# Nanobody substitutions against a DUF6664 domain-containing protein

A glutamate stood out among the largely nonpolar side chains along one helix of the target, a DUF6664 domain-containing protein from Eubacteriales. A nanobody was modelled against this site, and each step altered the best design so far. All structures and binding effects described here were predicted by computation, and none was measured in an experiment.

Target sequence: MAKDLSFSTFLDEYDTDFFDYLSKTSTACHSETRYKELTEKIKTLYEQYPNVRKVLDVDRPCELSAEECTALSEVLKCKNEIANLELKEVYFKGCIDCVSYLKKLSIL

Starting nanobody: QLQLVESGGGLVQAGGSLRLSCTASGSTGDAGWFRQGPGKEREFVAYIYSANGSTYYADSVKGRFTISRDNAKNTLYLQMNSLKSEDTAVYYCAADLSSFLQKTVWGKGTRVTVSS

Predicted starting complex, target first:
């Protein structure tokens, strides 16, 4: 794959790294009750099952009990739901930015 | 790109104190400190959640270390008290950009040596 296949996103004109834009936009969900509930649940699971955090933080084989595997699954489910909350924010921000971008290009 | 720069490491006597800083080039979400001792794997030290500011510590540092942040300065702190030789490590700050990106940004690390 040649470097010429890379292309500018609409963010390049706003002097913003694309991943920084996505990360900043996603923080809008941090005030939501559900986000706080999910974050607290993950914290509680890590406190009760430290090996679950260790397995996620360290790229090494680790034996987990059935109970610890269940806790790991719950942490991953919480992280996936958080990701969905973040994606919703990014989607609607993209819709809003698209209007401004089309106005800038004189299409609207 | 988001960049993290640690500072404040050095040589300290056992029982002493040291404060580490991590300055980010922009806003971060959840963030924390990890460390890697000589010949050891990287391990979790402390974490701070952006939503409510709640903190979480590894058992080995509870009561001795305190994580905090100054959002106006984009700076994360680790106050380390009652240092032990076991605390000798390279300390890294880390920031999670978002859950859907599954991307963590790491600093270069700052070395802490605790002598007897």

Residues are numbered sequentially along each chain, without an antibody numbering scheme. The glutamate, target E86, hydrogen-bonded to the backbone of S99 and F100 in the nanobody's third binding loop, CDR3. The second loop, CDR2, met target H30, Y35, T39 and K43, while the nanobody framework reached target R53, K54, D57 and R60.

Step 1. The substitution S99Y in CDR3 left the modelled interface about the same. Serine had rested against target I82 and A83, and tyrosine extended that packing to K79 and E86 while keeping the backbone hydrogen bond to E86. Nanobody L97 lost its packing against target S23, which may have offset the gain. The starting design was kept.

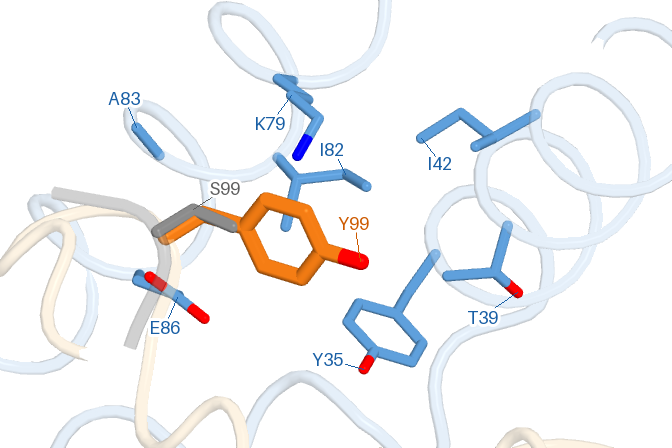
S99Y near target K79, I82, A83 and E86, with the old side chain in gray, the new one in orange and target residues in blue. Only one of the repeated predictions is pictured each time, with dashes for its possible hydrogen bonds; the description keeps to bonds found in a majority of the models.

Step 2. With S50H in CDR2 and S99R in CDR3, the modelled interface deteriorated sharply. Nanobody S50 had hydrogen-bonded to target H30, and S99 had lain against target I82 and A83. The variant could not be placed reliably, so there were no new contacts to show which substitution was responsible. Both were dropped.

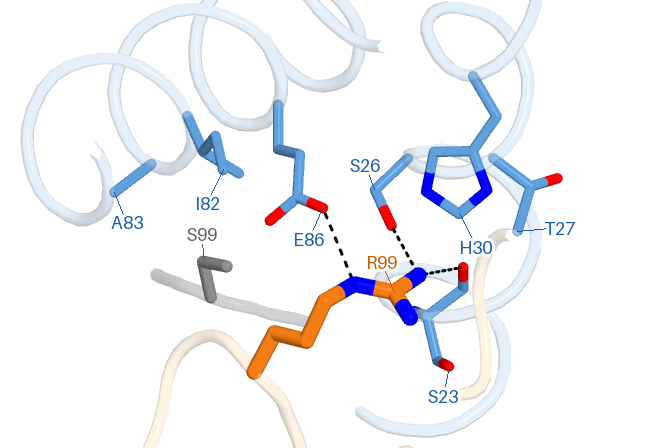
S99R with target residues including I82, A83 and E86.

Step 3. S98A, in CDR3, improved the modelled interface greatly. Serine had only grazed target S23, S26 and E86, whereas alanine packed against S23 and formed a backbone hydrogen bond to it. Neighbouring nanobody L97 gave up its own backbone bond to S23. A hydroxyl is costly to bury without a good partner, so removing it may have let the loop settle against the helix. This became the best design so far.

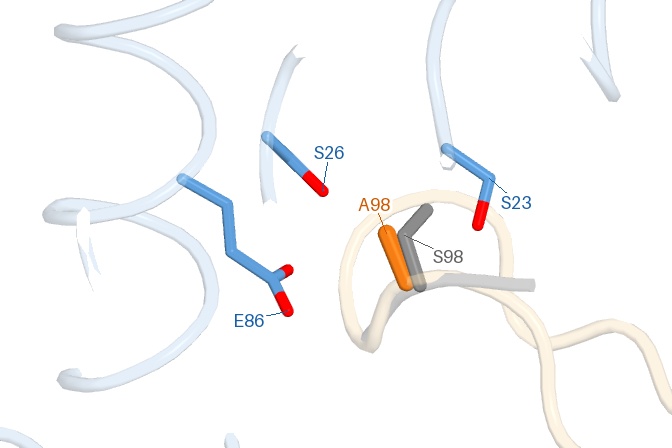
S98A beside target S23, S26 and E86.

Step 4. Y49F in CDR2 was paired with F100N in CDR3, and the modelled interface deteriorated severely. Nanobody Y49 had leaned on target T39 and K43, while F100 had sat among target L22, A83, E86, L87 and V90. No dependable pose emerged. A small polar amide seemed a poor match for that mostly hydrophobic pocket, although the two effects were not separated. Neither substitution was kept.

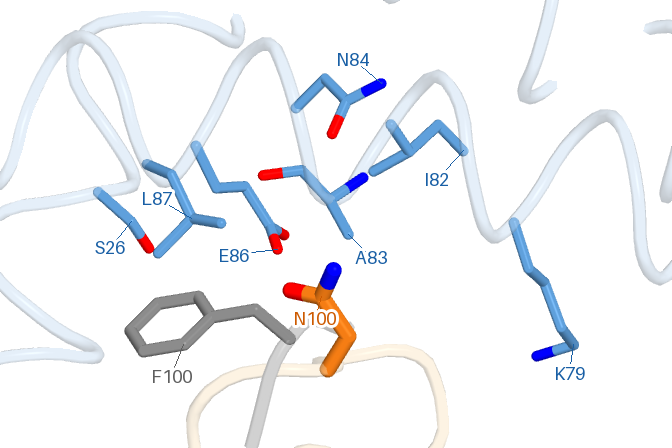
F100N laid onto the earlier design's pose, near target A83, E86 and L87.

Step 5. A98Y caused a large deterioration in the modelled interface. Alanine's contacts with target S23 gave way to tyrosine packing against L22, T27, E86 and V90, with a hydrogen bond to E89. Elsewhere, nanobody L2 and S27 gained contacts with target S23, L101 lost its contact there, and Y56 parted from target Y46. The bulky ring probably won its new partners by shifting how the nanobody sat. Alanine stayed.

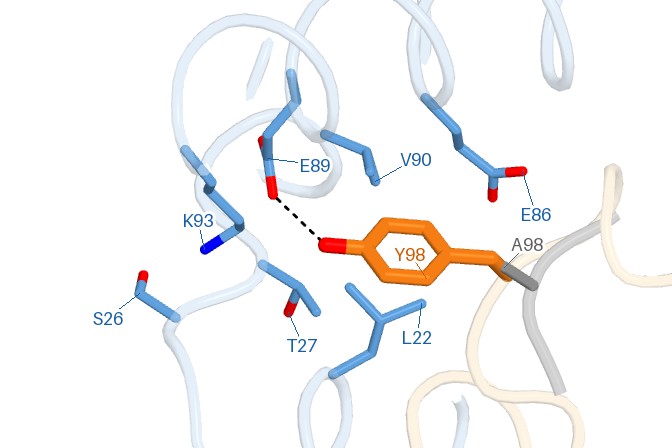
A98Y among target L22, T27, E86, E89 and V90.

Step 6. After S99A, the modelled interface was essentially unchanged. Alanine reproduced serine's packing against target I82 and A83 and its backbone hydrogen bond to E86. The hydroxyl therefore appeared dispensable, as might be expected when a bond is made through the main chain. The best design so far retained serine.

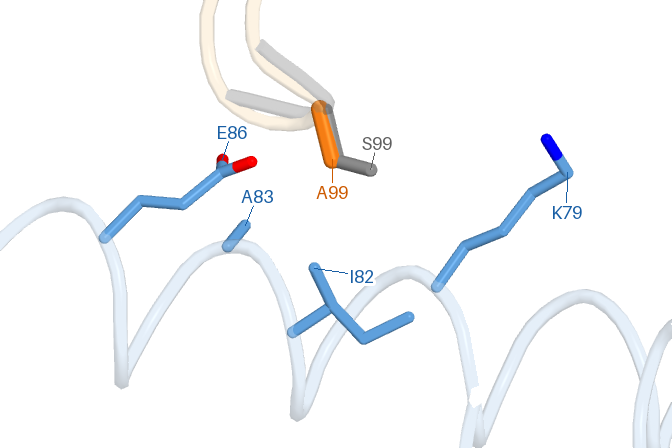
S99A beside target K79, I82, A83 and E86.

Step 7. F100R made the modelled interface deteriorate drastically and was discarded. Phenylalanine had occupied the pocket lined by target L22, A83, L87 and V90, but the arginine variant had no trustworthy placement. Arginine could in principle pair with target E86, yet putting a charge among those nonpolar side chains probably cost more than such a pairing could return.

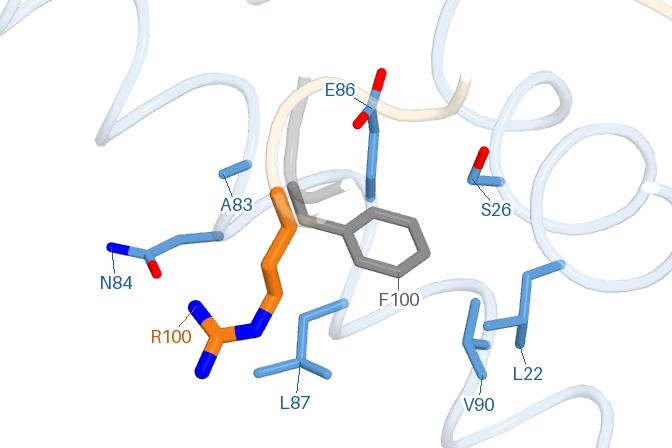
F100R with target L22, A83, E86, L87 and V90.

Step 8. When A98L and S99N were introduced together, the modelled interface deteriorated. Leucine reached target L22, S23, S26 and E86 but lacked alanine's backbone bond to S23. Asparagine kept serine's contacts and added packing against target K79 and a hydrogen bond to its backbone. Nanobody L97 and L101 both came away from target S23, suggesting that leucine crowded the loop, though its effect was not isolated. The pair was set aside.

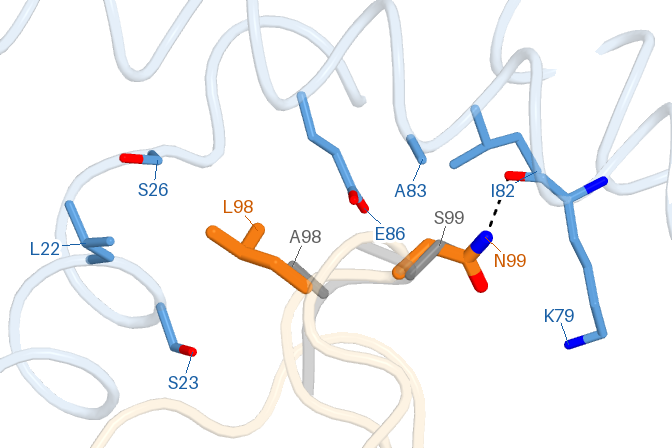
A98L and S99N near target L22, S23, S26, K79, I82 and E86.

Step 9. Under F100H, the modelled interface deteriorated markedly. Histidine held on to target A83 and L87, kept the backbone bond to E86 and added a side-chain hydrogen bond there. It no longer packed against L22, E86 or V90, and nanobody A98 lost its packing against target S23. The extra bond apparently could not compensate for a smaller, more polar ring. Phenylalanine was retained.

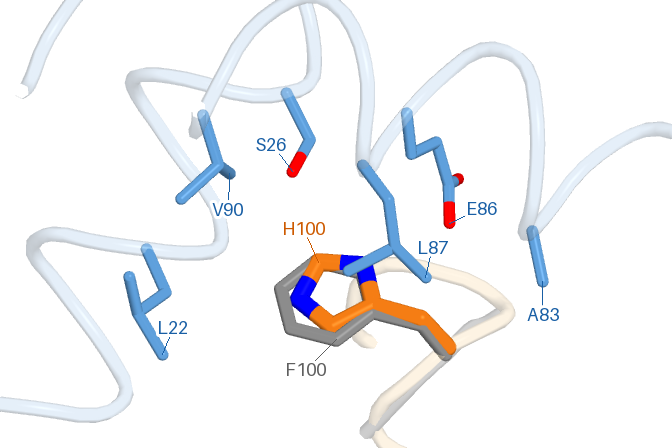
F100H among target L22, A83, E86, L87 and V90.

Step 10. Y49F combined with the reversion A98S gave a deterioration in the modelled interface. Phenylalanine lay against target T39 and K43 just as tyrosine had. Serine again only brushed target S23, S26 and E86, without alanine's packing or backbone bond. Together with step 3, this pointed to position 98 as the likelier cause. Neither change was carried forward.

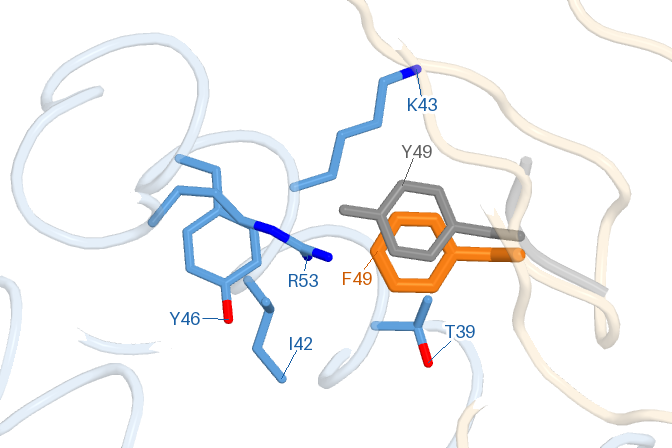
Y49F near target T39, I42, K43 and Y46.

Step 11. L97T, in CDR3, brought a steep deterioration in the modelled interface. Leucine had packed against target S23, and the threonine variant could not be positioned with confidence. The shorter, β-branched side chain may have altered the loop's shape, but leucine's modest contact did not itself explain so large an effect. Leucine remained.

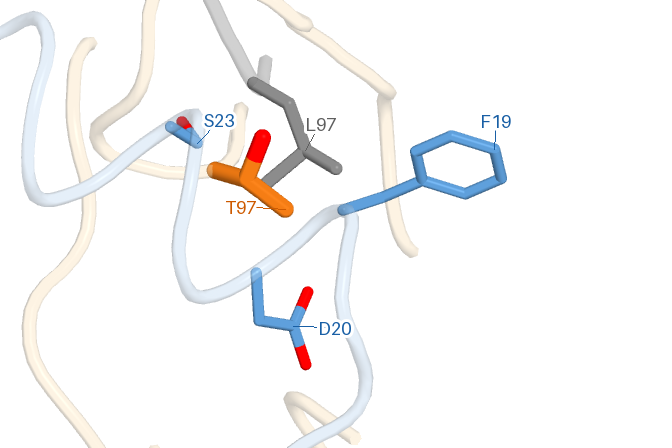
L97T laid onto the earlier design's pose, with target F19, D20 and S23.

Step 12. S50K and T55W were made together in the CDR2 region, and the modelled interface deteriorated. In the best design so far, S50 and T55 had only glancing contact with target H30 and K43, respectively. Lysine found no lasting partner, and tryptophan likewise only skimmed K43. Nanobody Q1 gained a hydrogen bond to target D17, so the contacts offered no clear reason for the decline. Both substitutions were dropped.

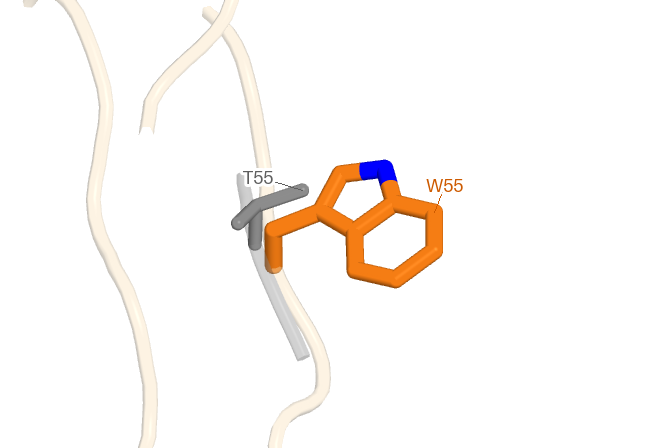
T55W, with no target residue close enough to be drawn.

Step 13. With D30W in the first binding loop, CDR1, the modelled interface deteriorated heavily. Aspartate had made only marginal contact with target Y35, and no reliable pose was found for tryptophan. The large indole may have disturbed the neighbouring loops, although the contacts could not establish this. Aspartate was kept.

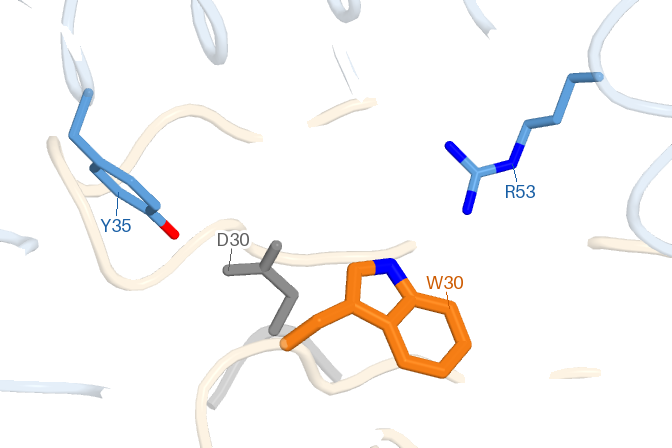
D30W laid onto the earlier design's pose, with target Y35 and R53.

Step 14. N52T in CDR2 was paired with S99V in CDR3, and the modelled interface improved. Asparagine had scarcely reached target E40, whereas threonine hydrogen-bonded to it and packed against both K36 and E40. Valine kept target I82 and the backbone bond to E86, trading packing against A83 for K79 and E86. Nanobody S54 also bonded to target E40 and A51 met target H30, while framework E41 lost its salt bridge to target K54. A closer fit of CDR2 was a plausible explanation, but neither substitution was tested alone. Both entered the best design so far.

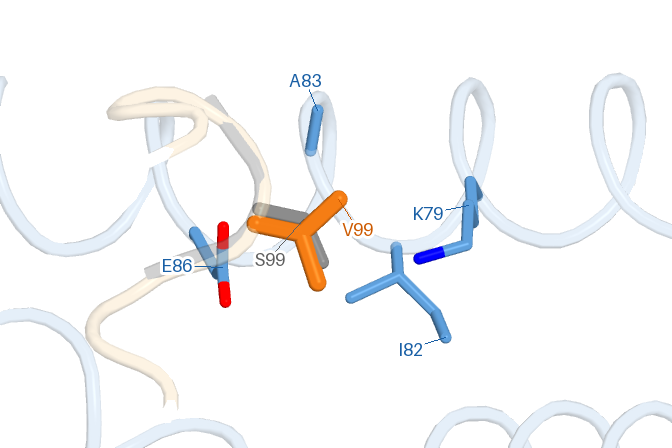
S99V beside target K79, I82, A83 and E86.

Step 15. A51T in CDR2, together with F100Y, led to a large deterioration in the modelled interface. Threonine kept alanine's contacts with target H30 and Y35, but adjacent nanobody T52 stopped packing against target K36 and E40. Tyrosine stayed in the pocket, exchanging packing against target L22 for a hydrogen bond to its backbone. Either the added hydroxyl or the branching at position 51 could have spoiled the fit, and neither was adopted.

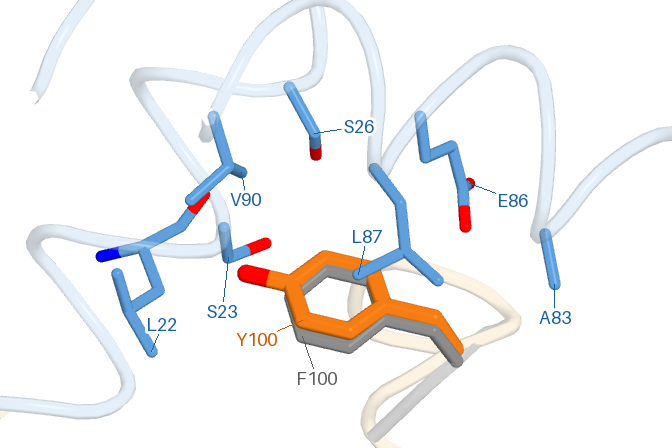
F100Y among target L22, A83, E86, L87 and V90.

Step 16. Following Y49S and A98S, the modelled interface deteriorated greatly. Serine at 49 hardly reached target T39 and K43, where the ring had rested. Serine at 98 hydrogen-bonded to target E86 but gave up alanine's hold on S23. Nanobody Y47 shifted from target R53 to K43, and Y56 lost packing against target Y46 and R53. Both loops appeared to have lost support, and the pair was rejected.

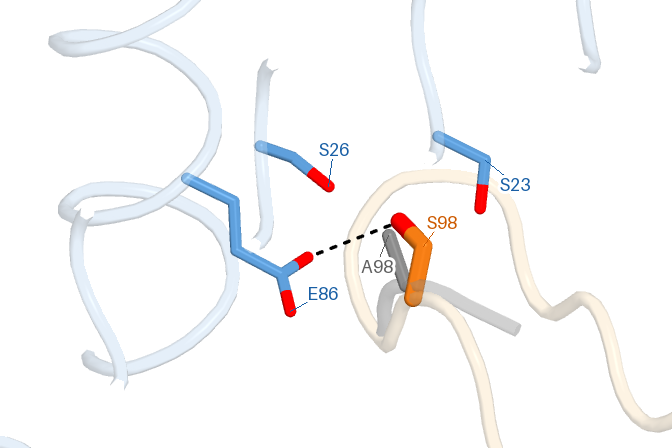
A98S beside target S23, S26 and E86.

Step 17. A51D made the modelled interface deteriorate sharply. Aspartate still lay against target H30 and Y35, as alanine had, but nanobody T52 lost both its hydrogen bond and its packing with target E40, and Y49 left target T39. The larger, charged side chain may have displaced CDR2, perhaps helped by repulsion from E40. Alanine was retained.

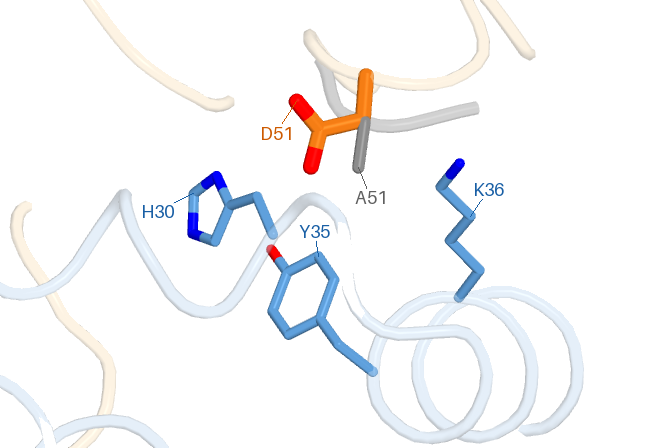
A51D near target H30, Y35 and K36.

The best design overall came from step 14 and carried N52T, S98A and S99V. Its modelled interface was greatly improved over that of the starting nanobody and was predicted with confidence.

Final nanobody: QLQLVESGGGLVQAGGSLRLSCTASGSTGDAGWFRQGPGKEREFVAYIYSATGSTYYADSVKGRFTISRDNAKNTLYLQMNSLKSEDTAVYYCAADLAVFLQKTVWGKGTRVTVSS

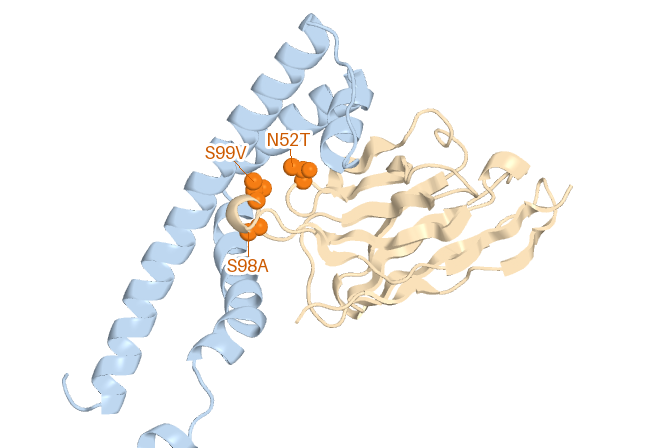
The whole final complex, with the target in pale blue, the nanobody in pale orange and side chains that differ from the start as orange spheres.

The predictions favored a binder whose CDR3 lay close against target S23 and E86. At nanobody position 100 they preferred phenylalanine, filling the pocket of target L22, A83, L87 and V90. Alanine suited position 98, where it gave the one large gain from a single substitution, and leucine suited 97. Position 99 was more permissive: serine, alanine and tyrosine were comparable, valine was part of an improving pair, and all four kept the backbone bond to target E86.

Around CDR2, the favored design had an aromatic ring at 49 against target T39 and K43, alanine at 51 against target H30 and Y35, and small hydroxyl-bearing residues at 52 and 54 bonded to target E40. Nanobody F34, E41, R42, F44, Y47 and Y56 completed the interface around target Y46, R53, D57 and R60, though none of these was varied.

The predictions disfavored histidine or arginine at 100, a hydroxyl or a bulky side chain at 98, threonine at 97, aspartate at 51 and tryptophan at 30. An added hydrogen bond was a poor guide by itself, since several variants gained one, lost packing elsewhere and were predicted to bind less well.